# Binding TrkA: mutations in a helical minibinder

The target is the Trk system potassium uptake protein, TrkA: MNVVIMGCGRVGARIASELDSEGHAVSVIDMEVNAFQLLPREFQGKRVSGNGVDRRIQLEAGIEAADVFMALANGDNRNAMAAQVAMHQHKVERVVARIFDPERAEVYRELGIEAVNPTTVVAQLALEAAFGTE

The starting binder has 76 residues: MTEEEYEQKEQDLIDKWKEEFWKEGDKLADELYDAQKYQGGGDSEKAKKIVERVIEFANDKGWVFREKKEEIERQR

Predicted starting complex, target first:
Amino acid sequence: MNVVIMGCGRVGARIASELDSEGHAVSVIDMEVNAFQLLPREFQGKRVSGNGVDRRIQLEAGIEAADVFMALANGDNRNAMAAQVAMHQHKVERVVARIFDPERAEVYRELGIEAVNPTTVVAQLALEAAFGTE
Amino acid sequence: MTEEEYEQKEQDLIDKWKEEFWKEGDKLADELYDAQKYQGGGDSEKAKKIVERVIEFANDKGWVFREKKEEIERQR
Repeated sequence: MNVVIMGCGRVGARIASELDSEGHAVSVIDMEVNAFQLLPREFQGKRVSGNGVDRRIQLEAGIEAADVFMALANGDNRNAMAAQVAMHQHKVERVVARIFDPERAEVYRELGIEAVNPTTVVAQLALEAAFGTE
Repeated sequence: MTEEEYEQKEQDLIDKWKEEFWKEGDKLADELYDAQKYQGGGDSEKAKKIVERVIEFANDKGWVFREKKEEIERQR
């Protein structure tokens, strides 16, 4: 599959590395050139320096052939804006965005974004670790 | 210019552009959230228009950043 990822932080770099190791075509976008240091040396995907909200940068990352766009930057607003551009400008079929605010995540899901809310997930996992199924 | 001077110019541009871009970008993103939140249960005419503004804003301001970065690179 062809995957475009905005944000090469710890989560984005791990996802990019795993998808690349599985044979997927991966492009990673980040404004901070040093962010790409989190990618392993064997990473064969594309590194694109620029603003992941900018349609020209998304095009450089190969967004027109992308099956998936993932907005994984640090910031709900950045992720929501990039997701809107990918969805409406480039018609990417599956658009994922990390949204930390649960209420925002629900609103963005109404707009068709596959919003992933780490706050709710971590809270659920922590409760399970502390109290189990009992 | 030295490689160190180029890197400092590039970092200064990134920092300045991030500050300027996201002050306006955050307002637009908040407007989109508010419009959809209060129109709930379907496509909002207000939210749809704000999405169009988001795309225009991203294209206008993102391109300016790329032009400035290319200009600095030409001085390398």

The site on TrkA runs from loops bearing Met31, Glu32, Val33 and Val53, across a central helix with Asn77, Arg78 and Met81, to a helix where nonpolar Val107 and Leu111 lie among charged Glu103, Arg104 and Glu110. The binder covers it with two helices.

All structures and outcomes are computed, not measured, with each mutation's effect inferred from how a structure prediction model rates the interface. Each candidate mutates the best binder so far, the incumbent, and is compared with it.

## Gln11 to Lys and Val54 to Trp

Gln11 to Lys with Val54 to Trp is expected to reduce affinity sharply. In the incumbent, Gln11 on the first helix grazes target Glu32, and Val54 on the second rests against target Met81. The candidate has no reliable placement. Tryptophan may be too bulky, but neither mutation is tested alone.

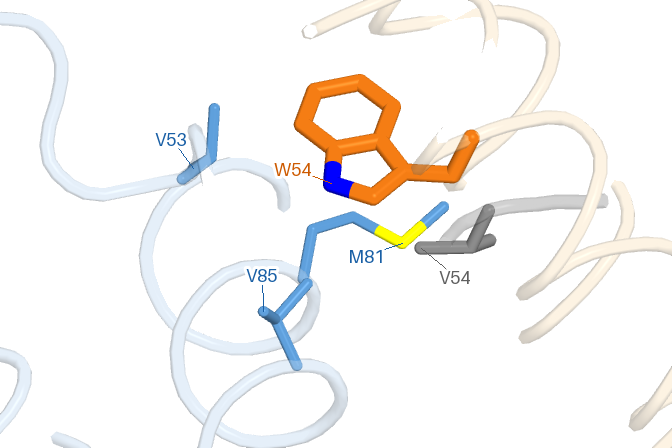
Val54 to Trp, with the old side chain gray, the new one orange, and target Val53, Met81 and Val85 blue. Here and below, any dashes link polar atoms that lie close in one sampled model; the text follows the consensus of the predictions, so the two can differ.

## Gln11 to Arg and Asp26 to Glu

A large loss of affinity is predicted for Gln11 to Arg with Asp26 to Glu. Asp26, on the first helix, hydrogen-bonds to target Asn77, and a longer side chain might overshoot that partner. With paired mutations and an uncertain complex, the cause stays open.

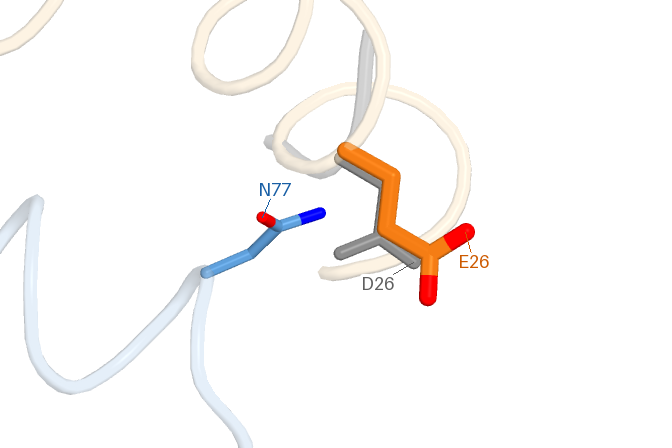
Asp26 to Glu, beside target Asn77.

## Phe57 to Met

Phe57 to Met, on the second helix, is expected to reduce affinity. The ring lies against target Met81, and a flexible chain may replace that aromatic–sulfur pairing poorly, although the new contacts cannot be assigned.

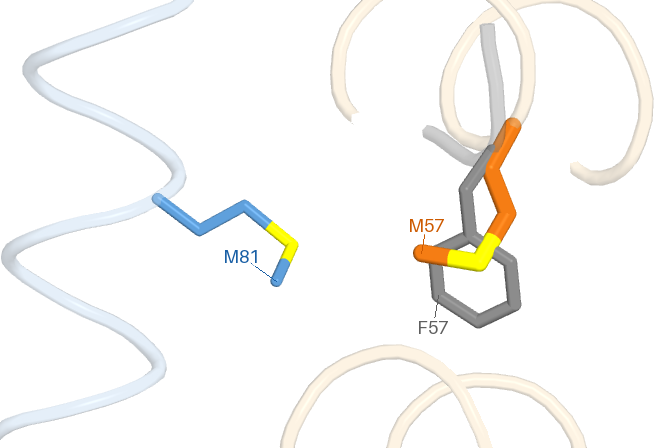
Phe57 to Met, beside target Met81.

## Asp26 to Thr

Asp26 to Thr lowers predicted affinity steeply. No dependable binding geometry emerges. Threonine can form hydrogen bonds, but its short, branched side chain may fail to reach target Asn77 as aspartate does.

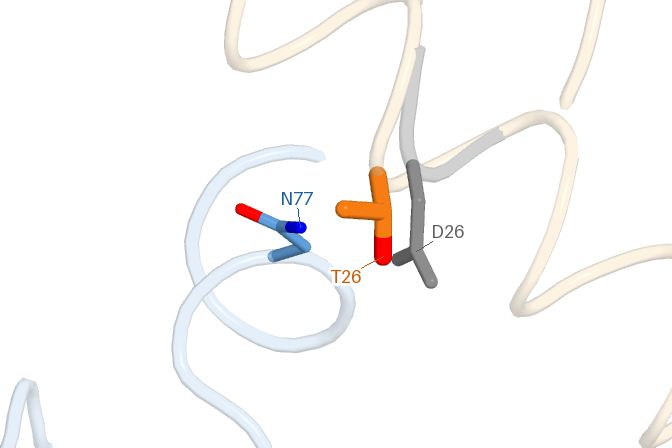
Asp26 to Thr near target Asn77, with the candidate laid onto the incumbent's pose.

## Asp30 to Lys

Asp30 to Lys, on the first helix, is expected to reduce affinity greatly. Aspartate forms a salt bridge with target Arg104, so reversing the charge plausibly turns attraction into repulsion. The candidate's placement is uncertain.

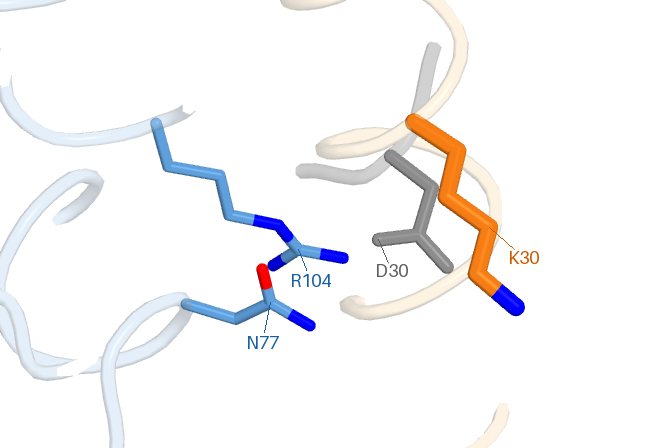
Asp30 to Lys, with target Asn77 and Arg104.

## Gln36 to Lys

With Gln36 to Lys, late in the first helix, expected affinity falls far. Glutamine lies against target Val107 and Leu111 and hydrogen-bonds to Glu110. Lysine could in principle pair with that glutamate, yet no convincing complex results. Its charge may be costly beside the nonpolar residues.

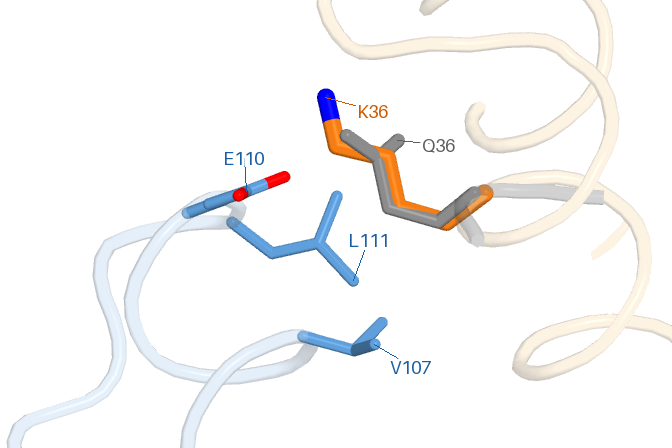
Gln36 to Lys, with target Val107, Glu110 and Leu111.

## Lys37 to Arg

Lys37 to Arg leaves predicted affinity about the same. Arginine keeps the contact with target Val107 and adds a salt bridge to Glu103, while binder Ala29 loses target Met81. The extra ion pair brings no evident net benefit, and the starting design remains the incumbent.

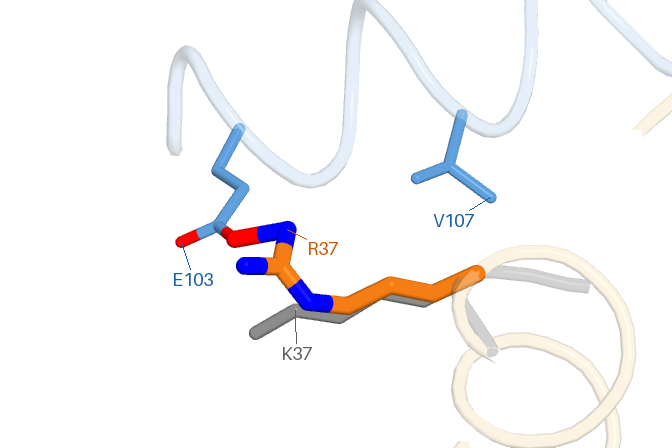
Lys37 to Arg, with target Glu103 and Val107.

## Gln36 to Val

Gln36 to Val is expected to enhance affinity. Valine gives up the hydrogen bond to target Glu110 but nestles against that residue, Val107 and Leu111, suggesting that a compact nonpolar group suits this patch. Elsewhere, binder Phe21 gains target Val53 and Met81, and binder Asp15 no longer crowds the like-charged target Glu32. This candidate becomes the incumbent.

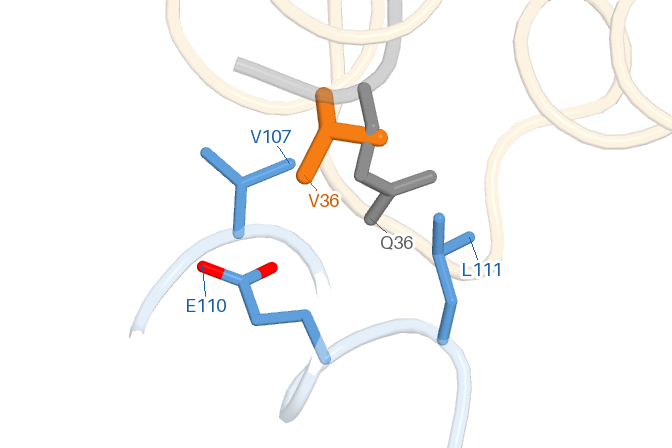
Gln36 to Val, with target Val107, Glu110 and Leu111.

## Glu10 to Met and Trp22 to Asp

Together, Glu10 to Met and Trp22 to Asp, both on the first helix, are expected to enhance affinity greatly. Met10 settles onto target Val33, which glutamate only brushes. Trp22 lies across target Asn77, Arg78 and Met81, whereas Asp22 forms a salt bridge with Arg78 and a backbone hydrogen bond to Asn77. Better packing and charge pairing may both contribute, and both mutations are carried forward.

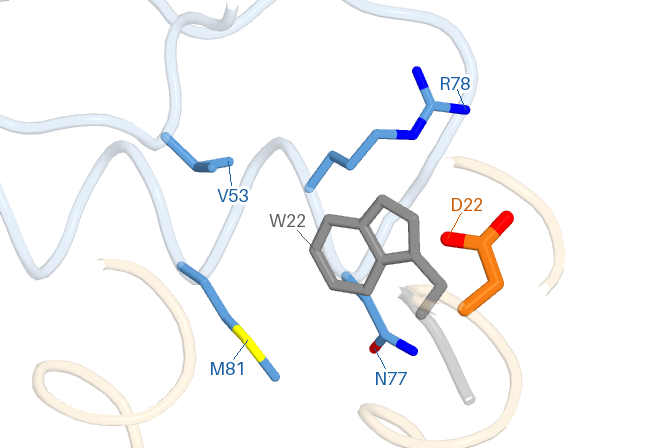
Trp22 to Asp, with target Val53, Asn77, Arg78 and Met81.

## Phe21 to Tyr and Gly41 to Glu

Phe21 to Tyr with Gly41 to Glu brings a severe drop in predicted affinity. Phe21 sits among target Val53, Asn77, Arg78 and Met81, while Gly41, in a loop, skims target Glu110. A buried hydroxyl or repulsion between acids could be responsible, but the complex is too uncertain to tell.

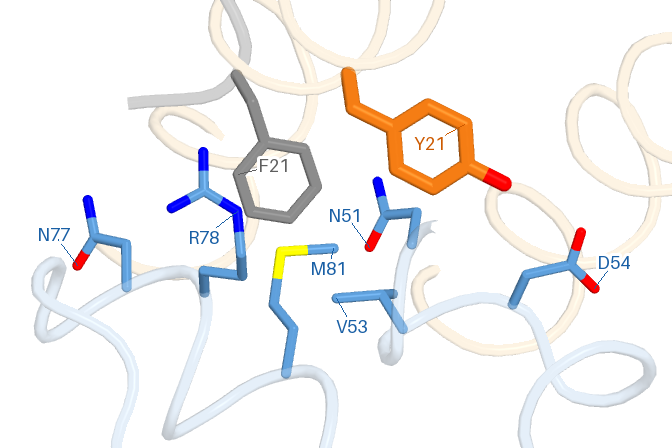
Phe21 to Tyr, with target residues including Val53, Asn77, Arg78 and Met81.

## Trp17 to Ile and Val36 to Lys

Much weaker binding is expected from Trp17 to Ile with Val36 to Lys. Isoleucine probably cannot match the first-helix tryptophan's span across target Met31, Asn51, Val53 and Arg78, and lysine again replaces a neighbor of target Val107. No trustworthy pose is available to separate these effects.

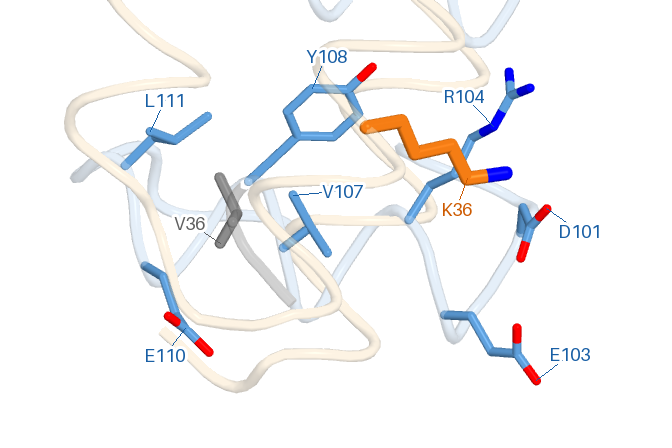
Val36 to Lys near target Val107, Glu110 and Leu111, with the candidate laid onto the incumbent's pose.

## Phe65 to Glu

Phe65 to Glu, on the second helix, is expected to reduce affinity substantially. The ring covers target Met31 and Asn51, whereas glutamate finds no lasting partner. Binder Trp17 also loses Met31, suggesting that the two aromatic residues work together on this loop.

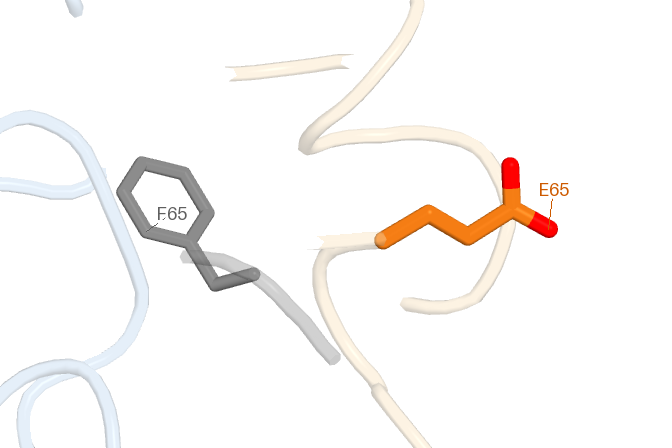
Phe65 to Glu, with the old binder laid onto the new pose and no target residue near enough to draw.

## Asp26 to Asn

Predicted affinity holds steady with Asp26 to Asn. In this incumbent, aspartate both hydrogen-bonds to target Asn77 and pairs with Arg104. Asparagine keeps only the hydrogen bond. Taken with the threonine result, this suggests that shape and hydrogen bonding matter more here than charge. Asp26 stays.

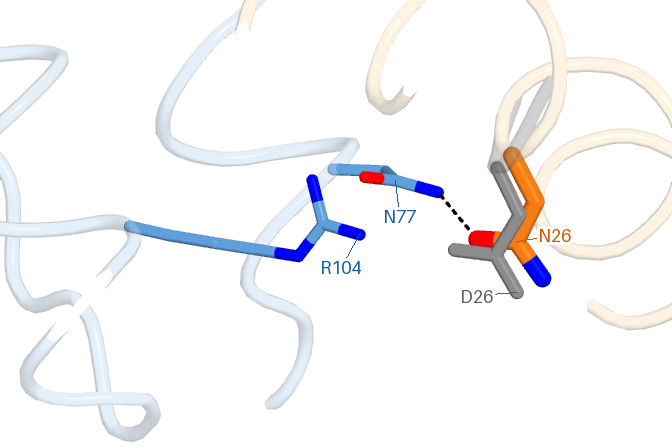
Asp26 to Asn, with target Asn77 and Arg104.

## Val54 to Met

For Val54 to Met, the expectation is enhanced affinity. Both side chains touch target Met81, but flexible methionine may fit it more closely without tryptophan's bulk. Binder Leu28, Ala29 and Leu32 gain target Met81, Arg104 and Val107, respectively, while binder Val36 loses target Leu111 and binder Val51 loses target His88. Met54 joins the incumbent.

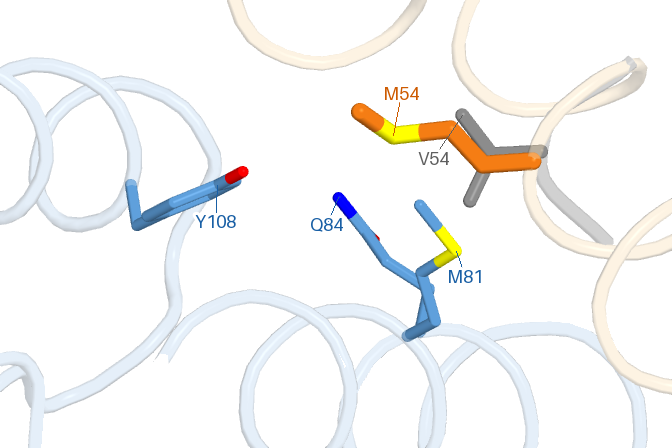
Val54 to Met, with target Met81, Gln84 and Tyr108.

## Tyr33 to Ile

Tyr33 to Ile, on the first helix, makes little difference to expected affinity. Isoleucine preserves the contacts with target Glu103 and Val107 and adds Arg104, so the aromatic ring seems dispensable. The incumbent stands.

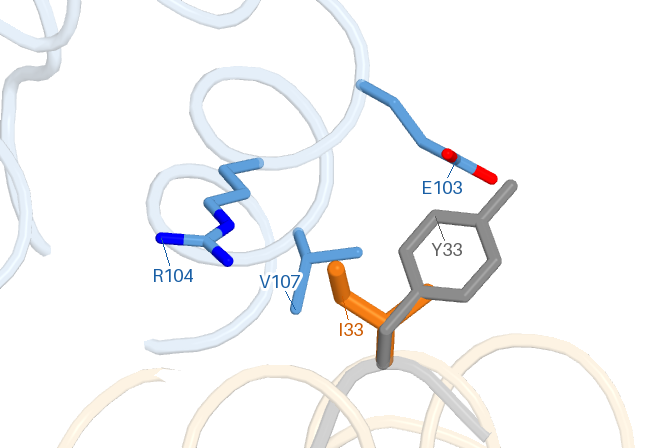
Tyr33 to Ile, with target Glu103, Arg104 and Val107.

## Lys18 to Leu and Lys37 to Arg

Lys18 to Leu with Lys37 to Arg is predicted to leave affinity essentially unchanged. Leu18 removes a positive charge beside target Arg78 but forfeits Met31 and a salt bridge to Glu32. Arg37 loses the lysine's bridges to target Glu106 and Glu110. Relief and loss may cancel, and neither mutation is kept.

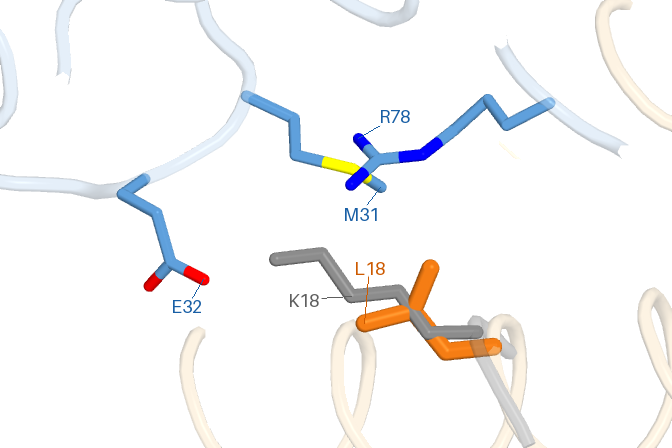
Lys18 to Leu, with target Met31, Glu32 and Arg78.

## Trp17 to His and Gly25 to Thr

Trp17 to His with Gly25 to Thr is expected to reduce affinity heavily. Histidine trades the tryptophan's broad coverage for contact and a hydrogen bond with target Asp54. Thr25 presses on target Asn77 and Met81, which glycine scarcely reaches, and the binder shifts. Either the smaller ring or the added bulk could drive that movement.

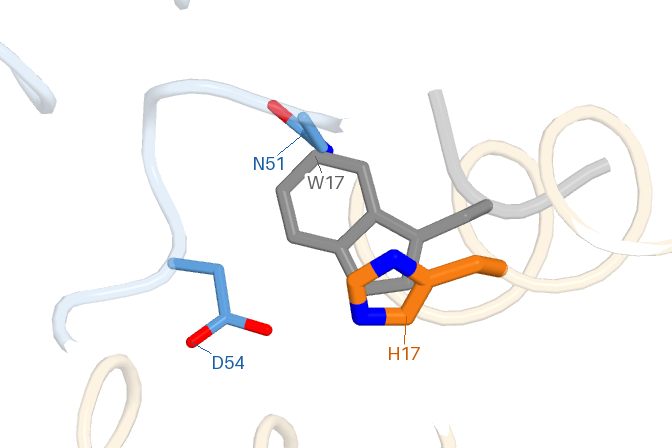
Trp17 to His near target Asn51 and Asp54, with the old binder laid onto the new pose.

## Asp22 to Asn and Trp63 to Glu

No appreciable change in affinity is expected from Asp22 to Asn with Trp63 to Glu. Asn22 retains the backbone hydrogen bond to target Asn77 without the bridge to Arg78, which therefore appears nonessential. Position 63, on the second helix, only grazes target Asp54 either way. The incumbent is retained.

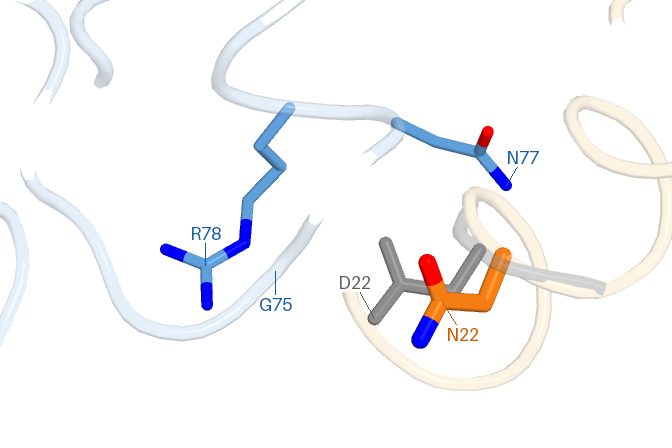
Asp22 to Asn, with target Gly75, Asn77 and Arg78.

## Leu32 to Ile and Val36 to Asn

Leu32 to Ile with Val36 to Asn is expected to reduce affinity. Leucine contacts target Val107, Tyr108 and Leu111, while isoleucine hardly reaches Val107. Asn36 keeps target Val107 and hydrogen-bonds to Glu110, but that apparently fails to offset the lost packing and the salt bridges lost elsewhere. Neither mutation is adopted.

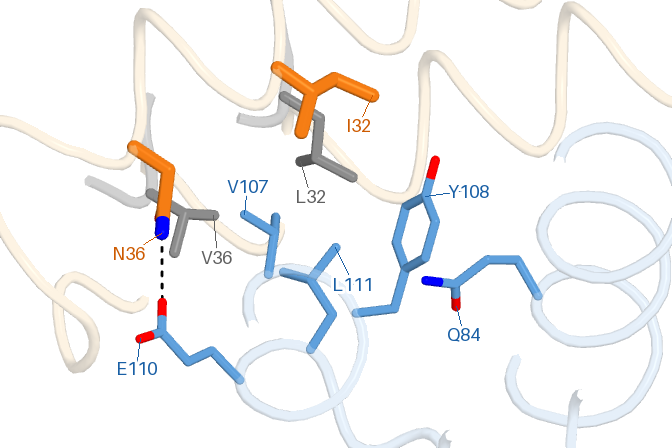
Leu32 to Ile and Val36 to Asn, with target Gln84, Val107, Tyr108, Glu110 and Leu111.

## What TrkA asks of a binder

The best design overall carries Glu10 to Met, Trp22 to Asp, Gln36 to Val and Val54 to Met. Its interface is confidently modelled, and its predicted affinity is far above that of the start.

Its sequence is: MTEEEYEQKMQDLIDKWKEEFDKEGDKLADELYDAVKYQGGGDSEKAKKIVERMIEFANDKGWVFREKKEEIERQR

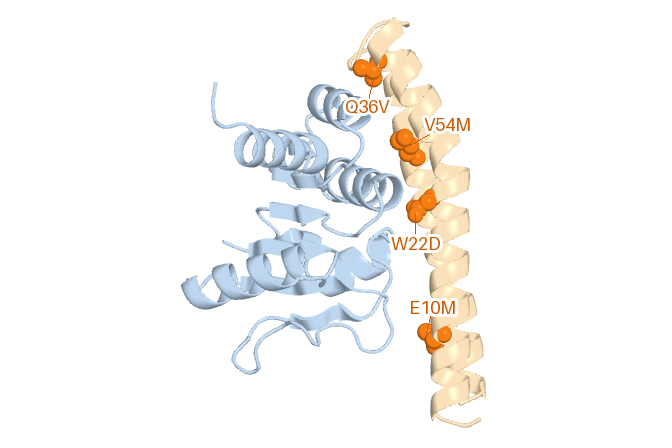
The final complex, with the target pale blue, the binder pale orange, and side chains that differ from the start as orange spheres.

The predictions favor nonpolar coverage across the site. Aromatic Trp17 and Phe65 of the binder cover target Met31 and Asn51. Binder Phe21, Phe57 and flexible Met54 gather around target Met81, while binder Leu32 and compact Val36 meet target Val107. The evidence for positions 17, 21 and 32 comes only from paired mutations.

Among the binder's polar residues, the predictions favor aspartate or asparagine at 26 for target Asn77, and aspartate at 30 facing target Arg104. Methionine at 10 and a small polar residue at 22 are favored in combination.

They disfavor lysine at 30 or 36, threonine at 26, methionine at 57 and glutamate at 65, and possibly tryptophan at 54. An added salt bridge does not by itself promise higher predicted affinity, and close fit appears to be the better guide.